# Mutating a nanobody against a MarR-type protein

The target is an HTH marR-type domain-containing protein from Secundilactobacillus, or possibly one domain of it.

Target sequence: MLTTAQLAGMRRFDRNYTYRLGLLAKHVFDTNLSWPEARVLMLIAETAPTSPKTVAAGLALDRSYTSRLINRLMAQSLLTKTPSAEDSRAVILELTTTGKQLNDTLNQLSDQQLRQLLDPLSPEEQQQVFDAIETLNRLLLP

Starting nanobody, numbered sequentially along the chain: DVQLVESGGGLVQPGGSLRLSCAASESIAKIKALAWYRQGPGEQRELVAVIIREGNTNYADSVKGRFTISRDNAKNMVYLLMSNLRPEDTAVYYCNRLPNGPWGQGTQVTVSS

Computed backbone of the complex, before any changes:
Amino acid sequence: MLTTAQLAGMRRFDRNYTYRLGLLAKHVFDTNLSWPEARVLMLIAETAPTSPKTVAAGLALDRSYTSRLINRLMAQSLLTKTPSAEDSRAVILELTTTGKQLNDTLNQLSDQQLRQLLDPLSPEEQQQVFDAIETLNRLLLP
Amino acid sequence: DVQLVESGGGLVQPGGSLRLSCAASESIAKIKALAWYRQGPGEQRELVAVIIREGNTNYADSVKGRFTISRDNAKNMVYLLMSNLRPEDTAVYYCNRLPNGPWGQGTQVTVSS
Repeated sequence: MLTTAQLAGMRRFDRNYTYRLGLLAKHVFDTNLSWPEARVLMLIAETAPTSPKTVAAGLALDRSYTSRLINRLMAQSLLTKTPSAEDSRAVILELTTTGKQLNDTLNQLSDQQLRQLLDPLSPEEQQQVFDAIETLNRLLLP
Repeated sequence: DVQLVESGGGLVQPGGSLRLSCAASESIAKIKALAWYRQGPGEQRELVAVIIREGNTNYADSVKGRFTISRDNAKNMVYLLMSNLRPEDTAVYYCNRLPNGPWGQGTQVTVSS
């Protein structure tokens, strides 16, 4: 049986960590890219070739909203949409070379954010954080 | 919006070098990422190099090892040092924030024997 104290502790972690990651900011890492646009870009980077339907499902987003995000990324030359060879009514999404470079840059910016959190910690404390994250990934985020 | 003005382009022979400059109208000290782009004739604009405020860089594979991006926050300048230039580096070069923004006129680099 989960206790009130355990649940409060988990809620406190969720709220504090989302704040530390800057997820309340409108734009990612002081770029002109919105968080929804960045999440679409990142998912396509991980799953390409993919489809608008798969992207919407993977992010639990509305299909119409996802289509608008995709169109904004296309307008910035960050991804392409081509007809499927197997079904001309279906489309395939892939990142452009520029889109891949942007994704790499976002990863580097994320790494710097993580360094700001972790570098003040001792190596032993860092290991404790990594062990805790591995446990969370295994049990809650498979 | 920060106004960014590119300069330093020109005609150069293959194997040559150029340094491009990008002057900002306002302080760039707090801008996390600045980039050089290029657009060849009939091509889409391509991201060439990125520099992050803490000094990390990212380069397109086509220029890795030949180009070096740098920034001078005190002078509000971004630079692109281009070495061992090739004809395929011929393009208009632009400086901007990520992922895109208001584009200046750029600076033409032409690599031709």

Every structure and outcome here comes from comparing computed models of the complex, and none is measured.

## 1. Ile52Thr

The first mutant puts a smaller, polar side chain in the binder's CDR2. Ile52 has no contacts to rely on, since the model cannot confidently place the starting nanobody on the target.

The mutant ranks worse and is dropped. Its placement is just as uncertain, so contacts cannot explain the difference.

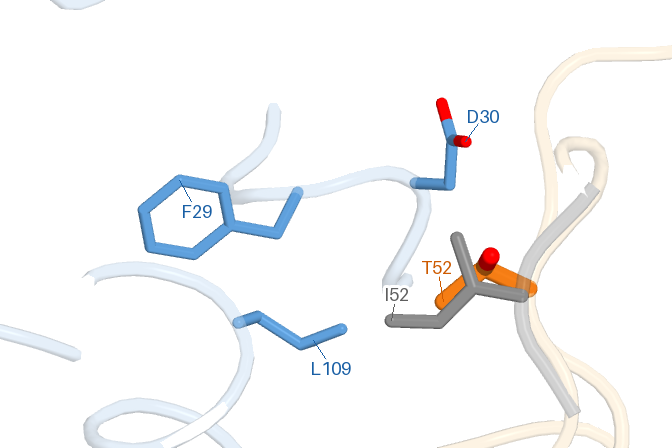
Ile52Thr near target Phe29, Asp30 and Leu109, with the old binder laid onto the new pose, the old side chain gray, the new one orange and target residues blue. These views use one predicted model apiece and draw its polar contacts as dashes; some don't hold up in repeat predictions, and the text doesn't count them.

## 2. Asn58Leu

Also in CDR2, an amide gives way to a hydrophobic group of similar size. Asn58 likewise has no known partner.

This is a poorer predicted binder, so the starting sequence remains the working design. With neither version docked convincingly, the cause is unclear.

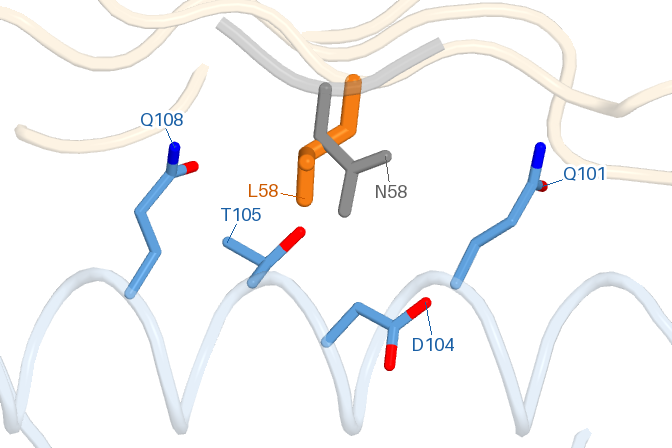
Asn58Leu with target Gln101, Asp104, Thr105 and Gln108.

## 3. Lys32Gly

This mutation removes a long, positive side chain from CDR1, where Lys32 has no established contact.

Computed binding goes up, and the mutant becomes the working design. The nanobody now has a credible pose, in which its Gly32 forms a backbone-to-backbone hydrogen bond with Asp30 in a target loop. Losing the side chain may let the main chains approach, or glycine may permit a backbone shape that lysine resists.

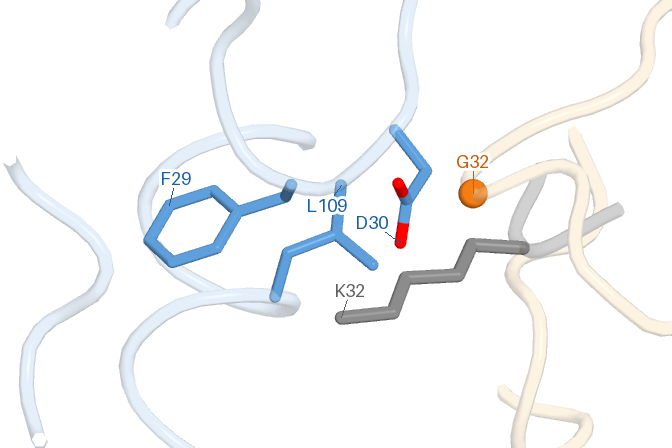
Lys32Gly with target Phe29, Asp30 and Leu109.

## 4. Ile52Leu + Glu54Ser

Both CDR2 residues lie against a target helix, Ile52 on Gln108 and Leu109, and Glu54 on Gln112.

The pair ranks better and is carried forward. The pose shifts: Leu52 now spans target Phe29 and Leu109, while Ser54 has no steady partner. The backbone bond to Asp30 passes from binder Gly32 to Ala33, which also touches target Thr31. The backbone of binder Arg45 bonds to target Thr98, while binder Leu47 and Leu98 leave target Thr98 and Thr105, respectively.

Leucine branches farther from the backbone than isoleucine, which may suit the hydrophobic patch between loop and helix. Removing the glutamate could matter too, so neither mutation gets sole credit.

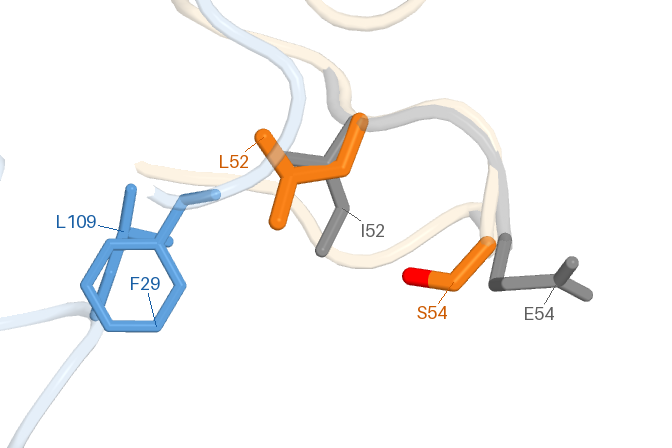
Ile52Leu + Glu54Ser with target Phe29 and Leu109, the old binder laid onto the new pose.

## 5. Pro99Val + Asn100Asp

In CDR3, Pro99 rests against target Asn32, Leu33, Leu78 and Leu102. Asn100 touches target Gln76 and hydrogen-bonds to its backbone.

The ranking hardly moves, and the working design stays. Val99 keeps Leu33 and Leu102 but trades Asn32 and Leu78 for Thr31. Asp100 still touches Gln76 but loses the bond, as might be expected without an amide donor.

Elsewhere, binder Leu52 reaches Asp30 and Asn58 bonds to Gln112. The binder also gives up Ala33's contact with Thr31, Arg45's bond to Thr98 and Leu98's backbone bond to Asn32. These gains and losses may simply cancel.

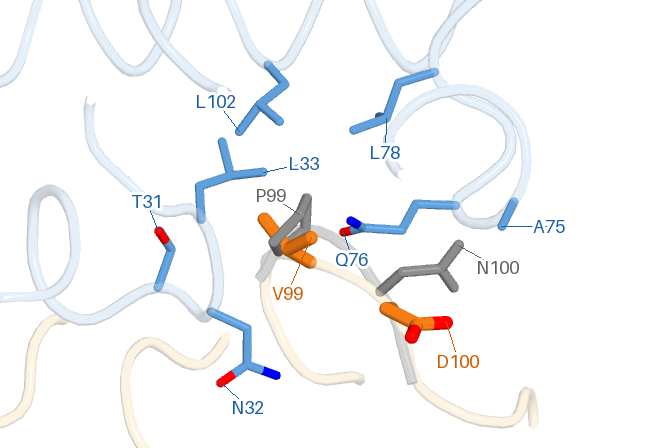
Pro99Val + Asn100Asp with target Thr31, Asn32, Leu33, Ala75, Gln76, Leu78 and Leu102.

## 6. Asn56Gln + Pro99Val

The same valine now comes with a longer amide in CDR2. Asn56 only grazes target Gln112 and Gln116, and Pro99 sits on Asn32, Leu33, Leu78 and Leu102 as before.

By the model, this mutant is more likely to bind, and it takes over as the working design. Gln56 lies against target Leu109 and Gln112, hydrogen-bonding to Gln112 and to the Leu109 backbone. Val99 contacts Thr31, Asn32, Leu33 and Leu102. The surrounding gains and losses of mutant 5 recur, and binder Asn58 also touches Leu109.

Glutamine's extra methylene plausibly brings its amide within reach of the helix. Neither mutation is tested alone, though, and valine's benefit in mutant 5 could have been masked by Asp100.

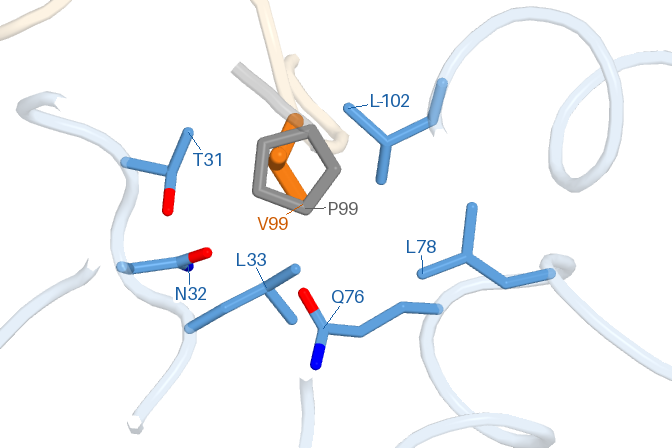
Pro99Val with target Thr31, Asn32, Leu33, Gln76, Leu78 and Leu102.

## 7. Leu34Met

Leu34 in CDR1 makes no lasting contact with the target, and its replacement is a more flexible hydrophobic residue.

Computed binding is about level, so leucine stays. Met34 does not engage the target either, which probably explains why this conservative swap matters so little.

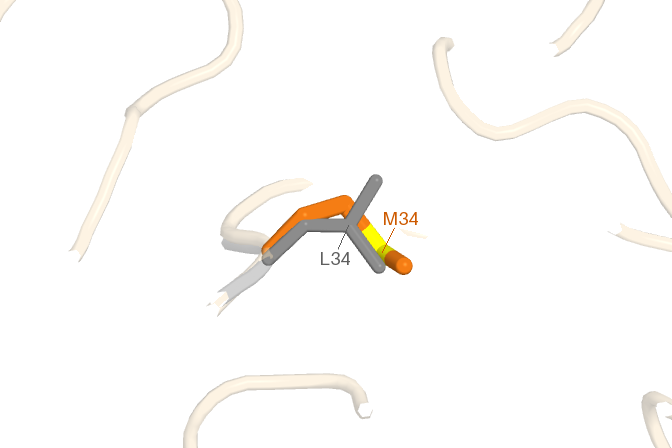
Leu34Met, with no target residue close enough to be drawn.

## 8. Asn100Phe

An aromatic ring replaces binder Asn100, which in the working design just leans on target Gln76.

The mutant ranks about the same and is not kept. Phe100 settles on target Thr98 instead, and binder Leu98 gains Thr105, but Val99 loses Leu33. The position seems to have room for bulk without rewarding it.

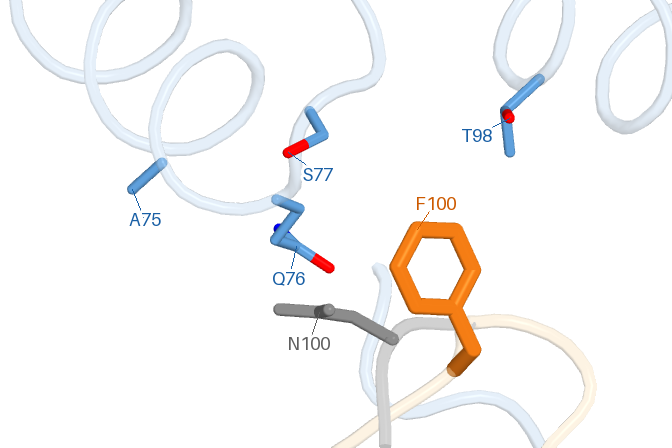
Asn100Phe with target Ala75, Gln76, Ser77 and Thr98.

## 9. Leu52Pro

Binder Leu52, which packs against target Phe29, Asp30 and Leu109, is changed to proline.

The result is a far poorer predicted binder and is discarded. The model no longer finds a reliable pose. Proline lacks both leucine's reach and a backbone NH, so it may leave the hydrophobic patch uncovered and distort CDR2 as well.

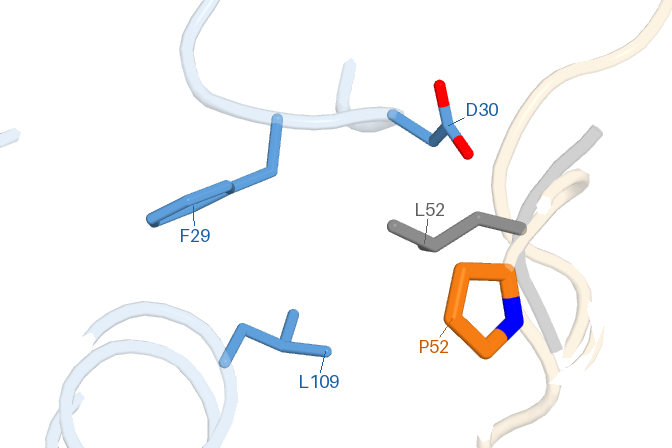
Leu52Pro with target Phe29, Asp30 and Leu109.

## 10. Val50Ser

Val50 in CDR2 only brushes target Thr105. Serine is smaller and polar.

Computed binding falls sharply, so valine stays. Ser50 brushes Thr105 too, so direct contact does not explain the drop. However, binder Leu52 loses Asp30, and Gln56 loses its bond to the Leu109 backbone. Valine may be supporting the shape of CDR2 and thereby positioning its neighbours.

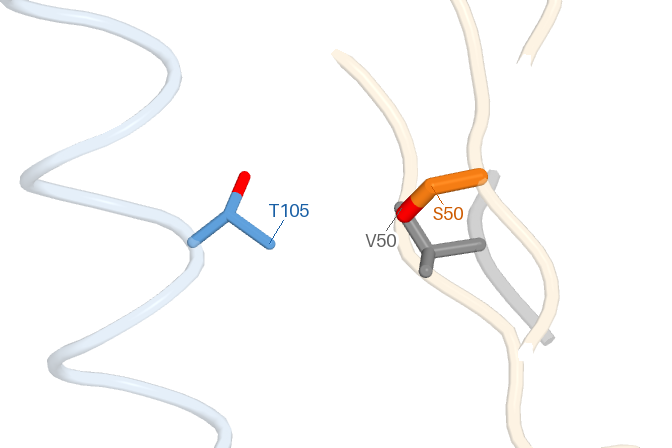
Val50Ser with target Thr105.

## 11. Arg53Asp + Ser54Gly

Binder Arg53 packs against target Asp30, forms a salt bridge with it and hydrogen-bonds to it through its own backbone. Ser54 makes only glancing contact with the same residue.

This pair ranks far worse, and the working design is unchanged. No trustworthy pose remains. Repulsion between Asp53 and target Asp30 is a likely cause, although glycine could also be loosening the loop.

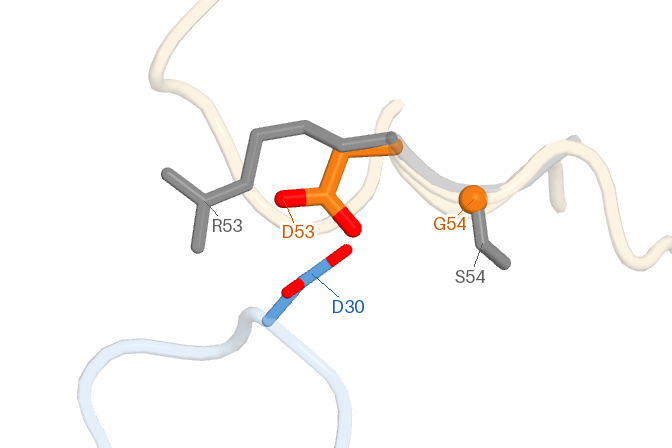
Arg53Asp + Ser54Gly with target Asp30, the mutant laid onto the earlier design's pose.

## 12. Arg53Lys

Here Arg53, with its packing, backbone bond and salt bridge to target Asp30, is exchanged for another long, positive residue.

The model sees little difference, and arginine is retained. Lys53 keeps the packing and the backbone bond but not the salt bridge. That suggests the bridge itself is dispensable when the other contacts and the positive charge remain.

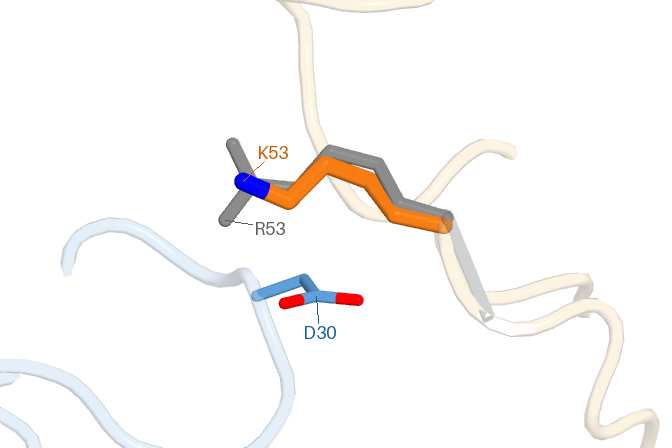
Arg53Lys with target Asp30.

## 13. Ser54Asp + Asn58Ala

Binder Ser54 sits at the fringe of target Asp30. Asn58 hydrogen-bonds to target Gln108 and Gln112 and packs against Gln108 and Leu109.

The mutant is much less likely to bind, by the model, and is set aside. The pose moves, leaving Asp54 without a steady partner and Ala58 touching only Gln108. Binder Val99 picks up Gln76, but Ala33 and Leu52 come off Asp30, and Arg53 loses its backbone bond there.

Alanine cannot replace the amide's hydrogen bonds, and a new acid near Asp30 may push the loop away. Either or both could be responsible.

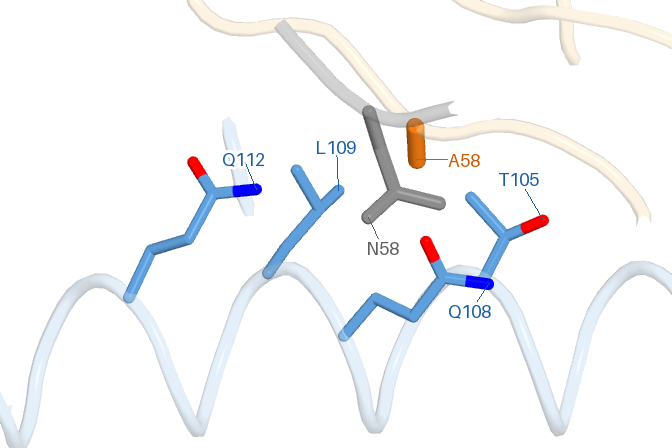
Asn58Ala with target Thr105, Gln108, Leu109 and Gln112.

## 14. Leu52Val

Leu52, the binder's link across target Phe29, Asp30 and Leu109, is shortened while staying hydrophobic.

Computed binding drops steeply, so leucine is kept. In a shifted pose, Val52 touches only Leu109. The binder also loses Ala33's packing on Asp30, Arg53's backbone bond to Asp30 and Gln44's bond to Thr97. Hydrophobicity alone seems insufficient: valine, like the earlier isoleucine, branches next to the backbone and does not reach Phe29.

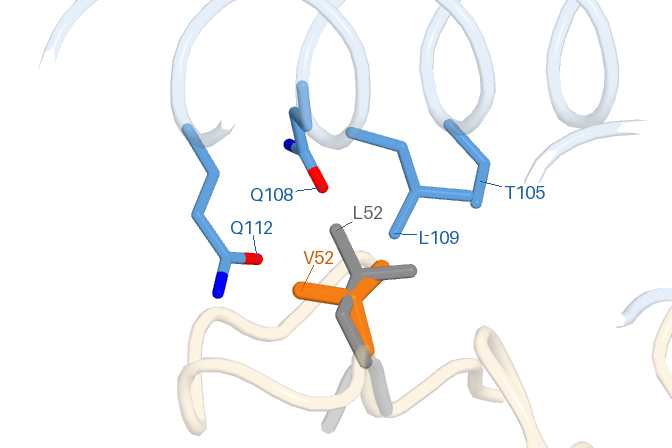
Leu52Val with target Thr105, Gln108, Leu109 and Gln112, the old binder laid onto the new pose.

## 15. Asn100Pro

Binder Asn100, still resting on target Gln76, is replaced by a residue that restricts the CDR3 backbone.

This is a better predicted binder and becomes the working design. Pro100 packs against target Thr98, binder Leu98 gains Thr105, and Val99 gains Gln76. In exchange, Gln56 loses its bond to the Leu109 backbone and Asn58 leaves Leu109.

Phe100 also reached Thr98 without ranking better, so that contact is unlikely to be the whole reason. Proline may hold CDR3 in a shape that lets Val99 add Gln76 while keeping Leu33.

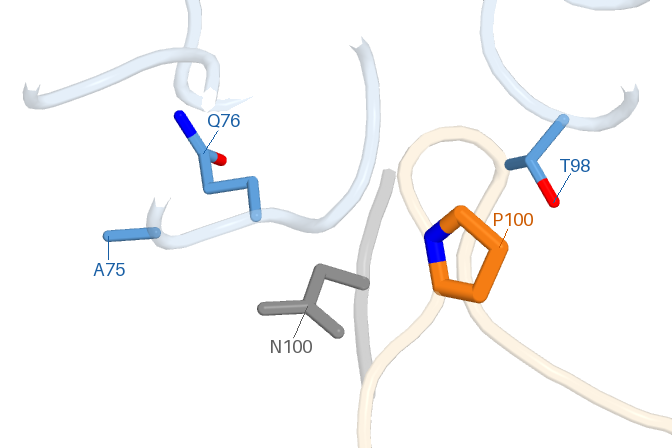
Asn100Pro with target Ala75, Gln76 and Thr98.

## 16. Leu52His + Pro100Ala

Leu52 covers target Phe29, Asp30 and Leu109, and Pro100 sits on target Thr98. They become a polar ring and a methyl group, respectively.

The ranking is much worse, and neither mutation is adopted. The model cannot place this mutant with confidence. Histidine probably fits the hydrophobic patch poorly, in keeping with the sensitivity of position 52, but losing proline's rigidity may contribute.

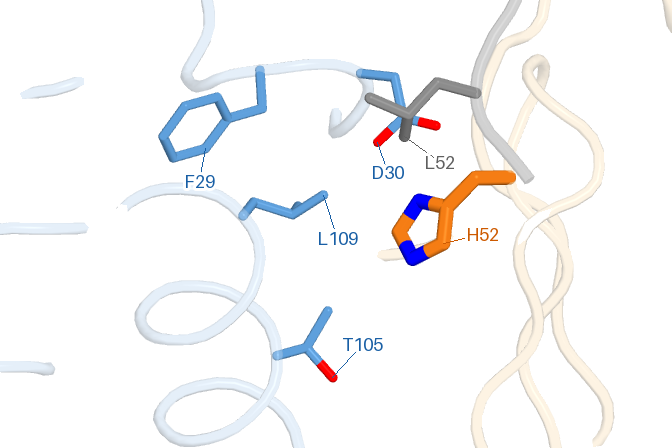
Leu52His with target Phe29, Asp30, Thr105 and Leu109.

## 17. Gly32Gln + Arg53Ser

Both binder positions face target Asp30. Gly32 barely meets it, while Arg53 supplies packing, a backbone bond and a salt bridge.

By the model, binding is far less likely, so the working design stands. Again there is no dependable pose. Glutamine may reintroduce the problem that lysine seemed to cause at position 32, and serine lacks arginine's length and charge. The two effects cannot be separated.

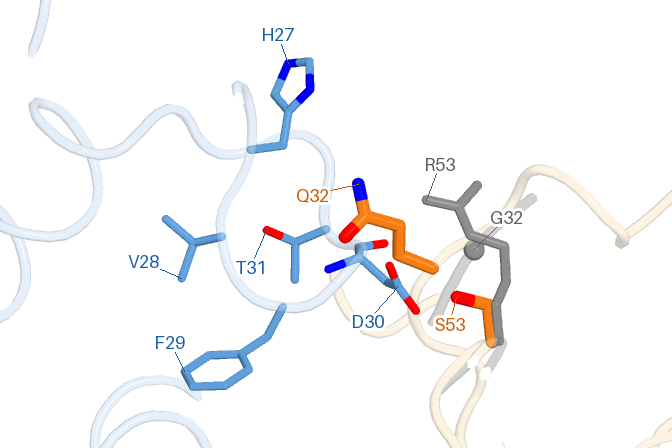
Gly32Gln + Arg53Ser with target His27, Val28, Phe29, Asp30 and Thr31, the mutant laid onto the earlier design's pose.

## The resulting design and what the target wants

The best design overall is mutant 15, carrying Lys32Gly + Ile52Leu + Glu54Ser + Asn56Gln + Pro99Val + Asn100Pro. It ranks far better than the start, and its predicted interface is confident.

Final sequence: DVQLVESGGGLVQPGGSLRLSCAASESIAKIGALAWYRQGPGEQRELVAVILRSGQTNYADSVKGRFTISRDNAKNMVYLLMSNLRPEDTAVYYCNRLVPGPWGQGTQVTVSS

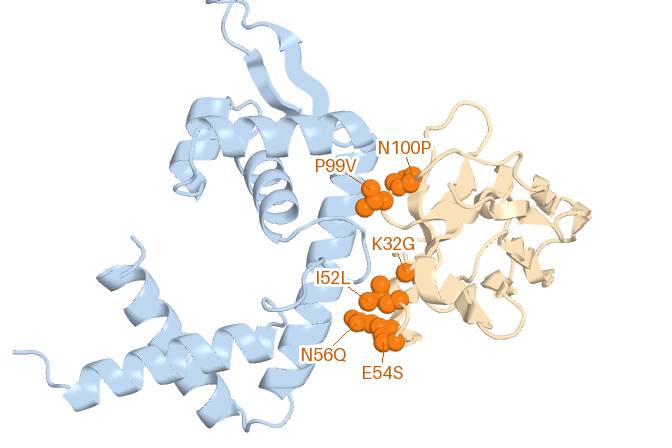
The whole final complex, with the target pale blue, the binder pale orange and the side chains that differ from the start as orange spheres.

The predictions favor a binder that holds the target's Phe29–Asp30 loop and the neighbouring helix together. Leucine at binder position 52 does this best among the residues tried, spanning Phe29 and Leu109. Around Asp30, the model prefers glycine at 32, backbone hydrogen bonds from 33 and 53, and a long, positive side chain at 53, either arginine or lysine.

Along the helix, the favored design offers amides, Gln56 and Asn58, to target Gln112 and Gln108, with Val50 as likely support. The backbone of binder Thr57 also bonds to Gln112. The framework contributes as well: Gln44 bonds to target Thr97, and the backbones of Arg45 and Leu47 to Gln101. In CDR3, hydrophobic Leu98 and Val99 together cover target Thr31, Leu33, Gln76, Leu102 and Thr105, and proline is preferred at 100.

The predictions argue against shortening Leu52 or putting proline there, and against serine at 50. With less certainty, because the evidence comes from paired mutations or uncertain poses, they also disfavor polar residues at 52, acids at 53 or 54, a short side chain at 53, a long one at 32, and loss of the amide at 58.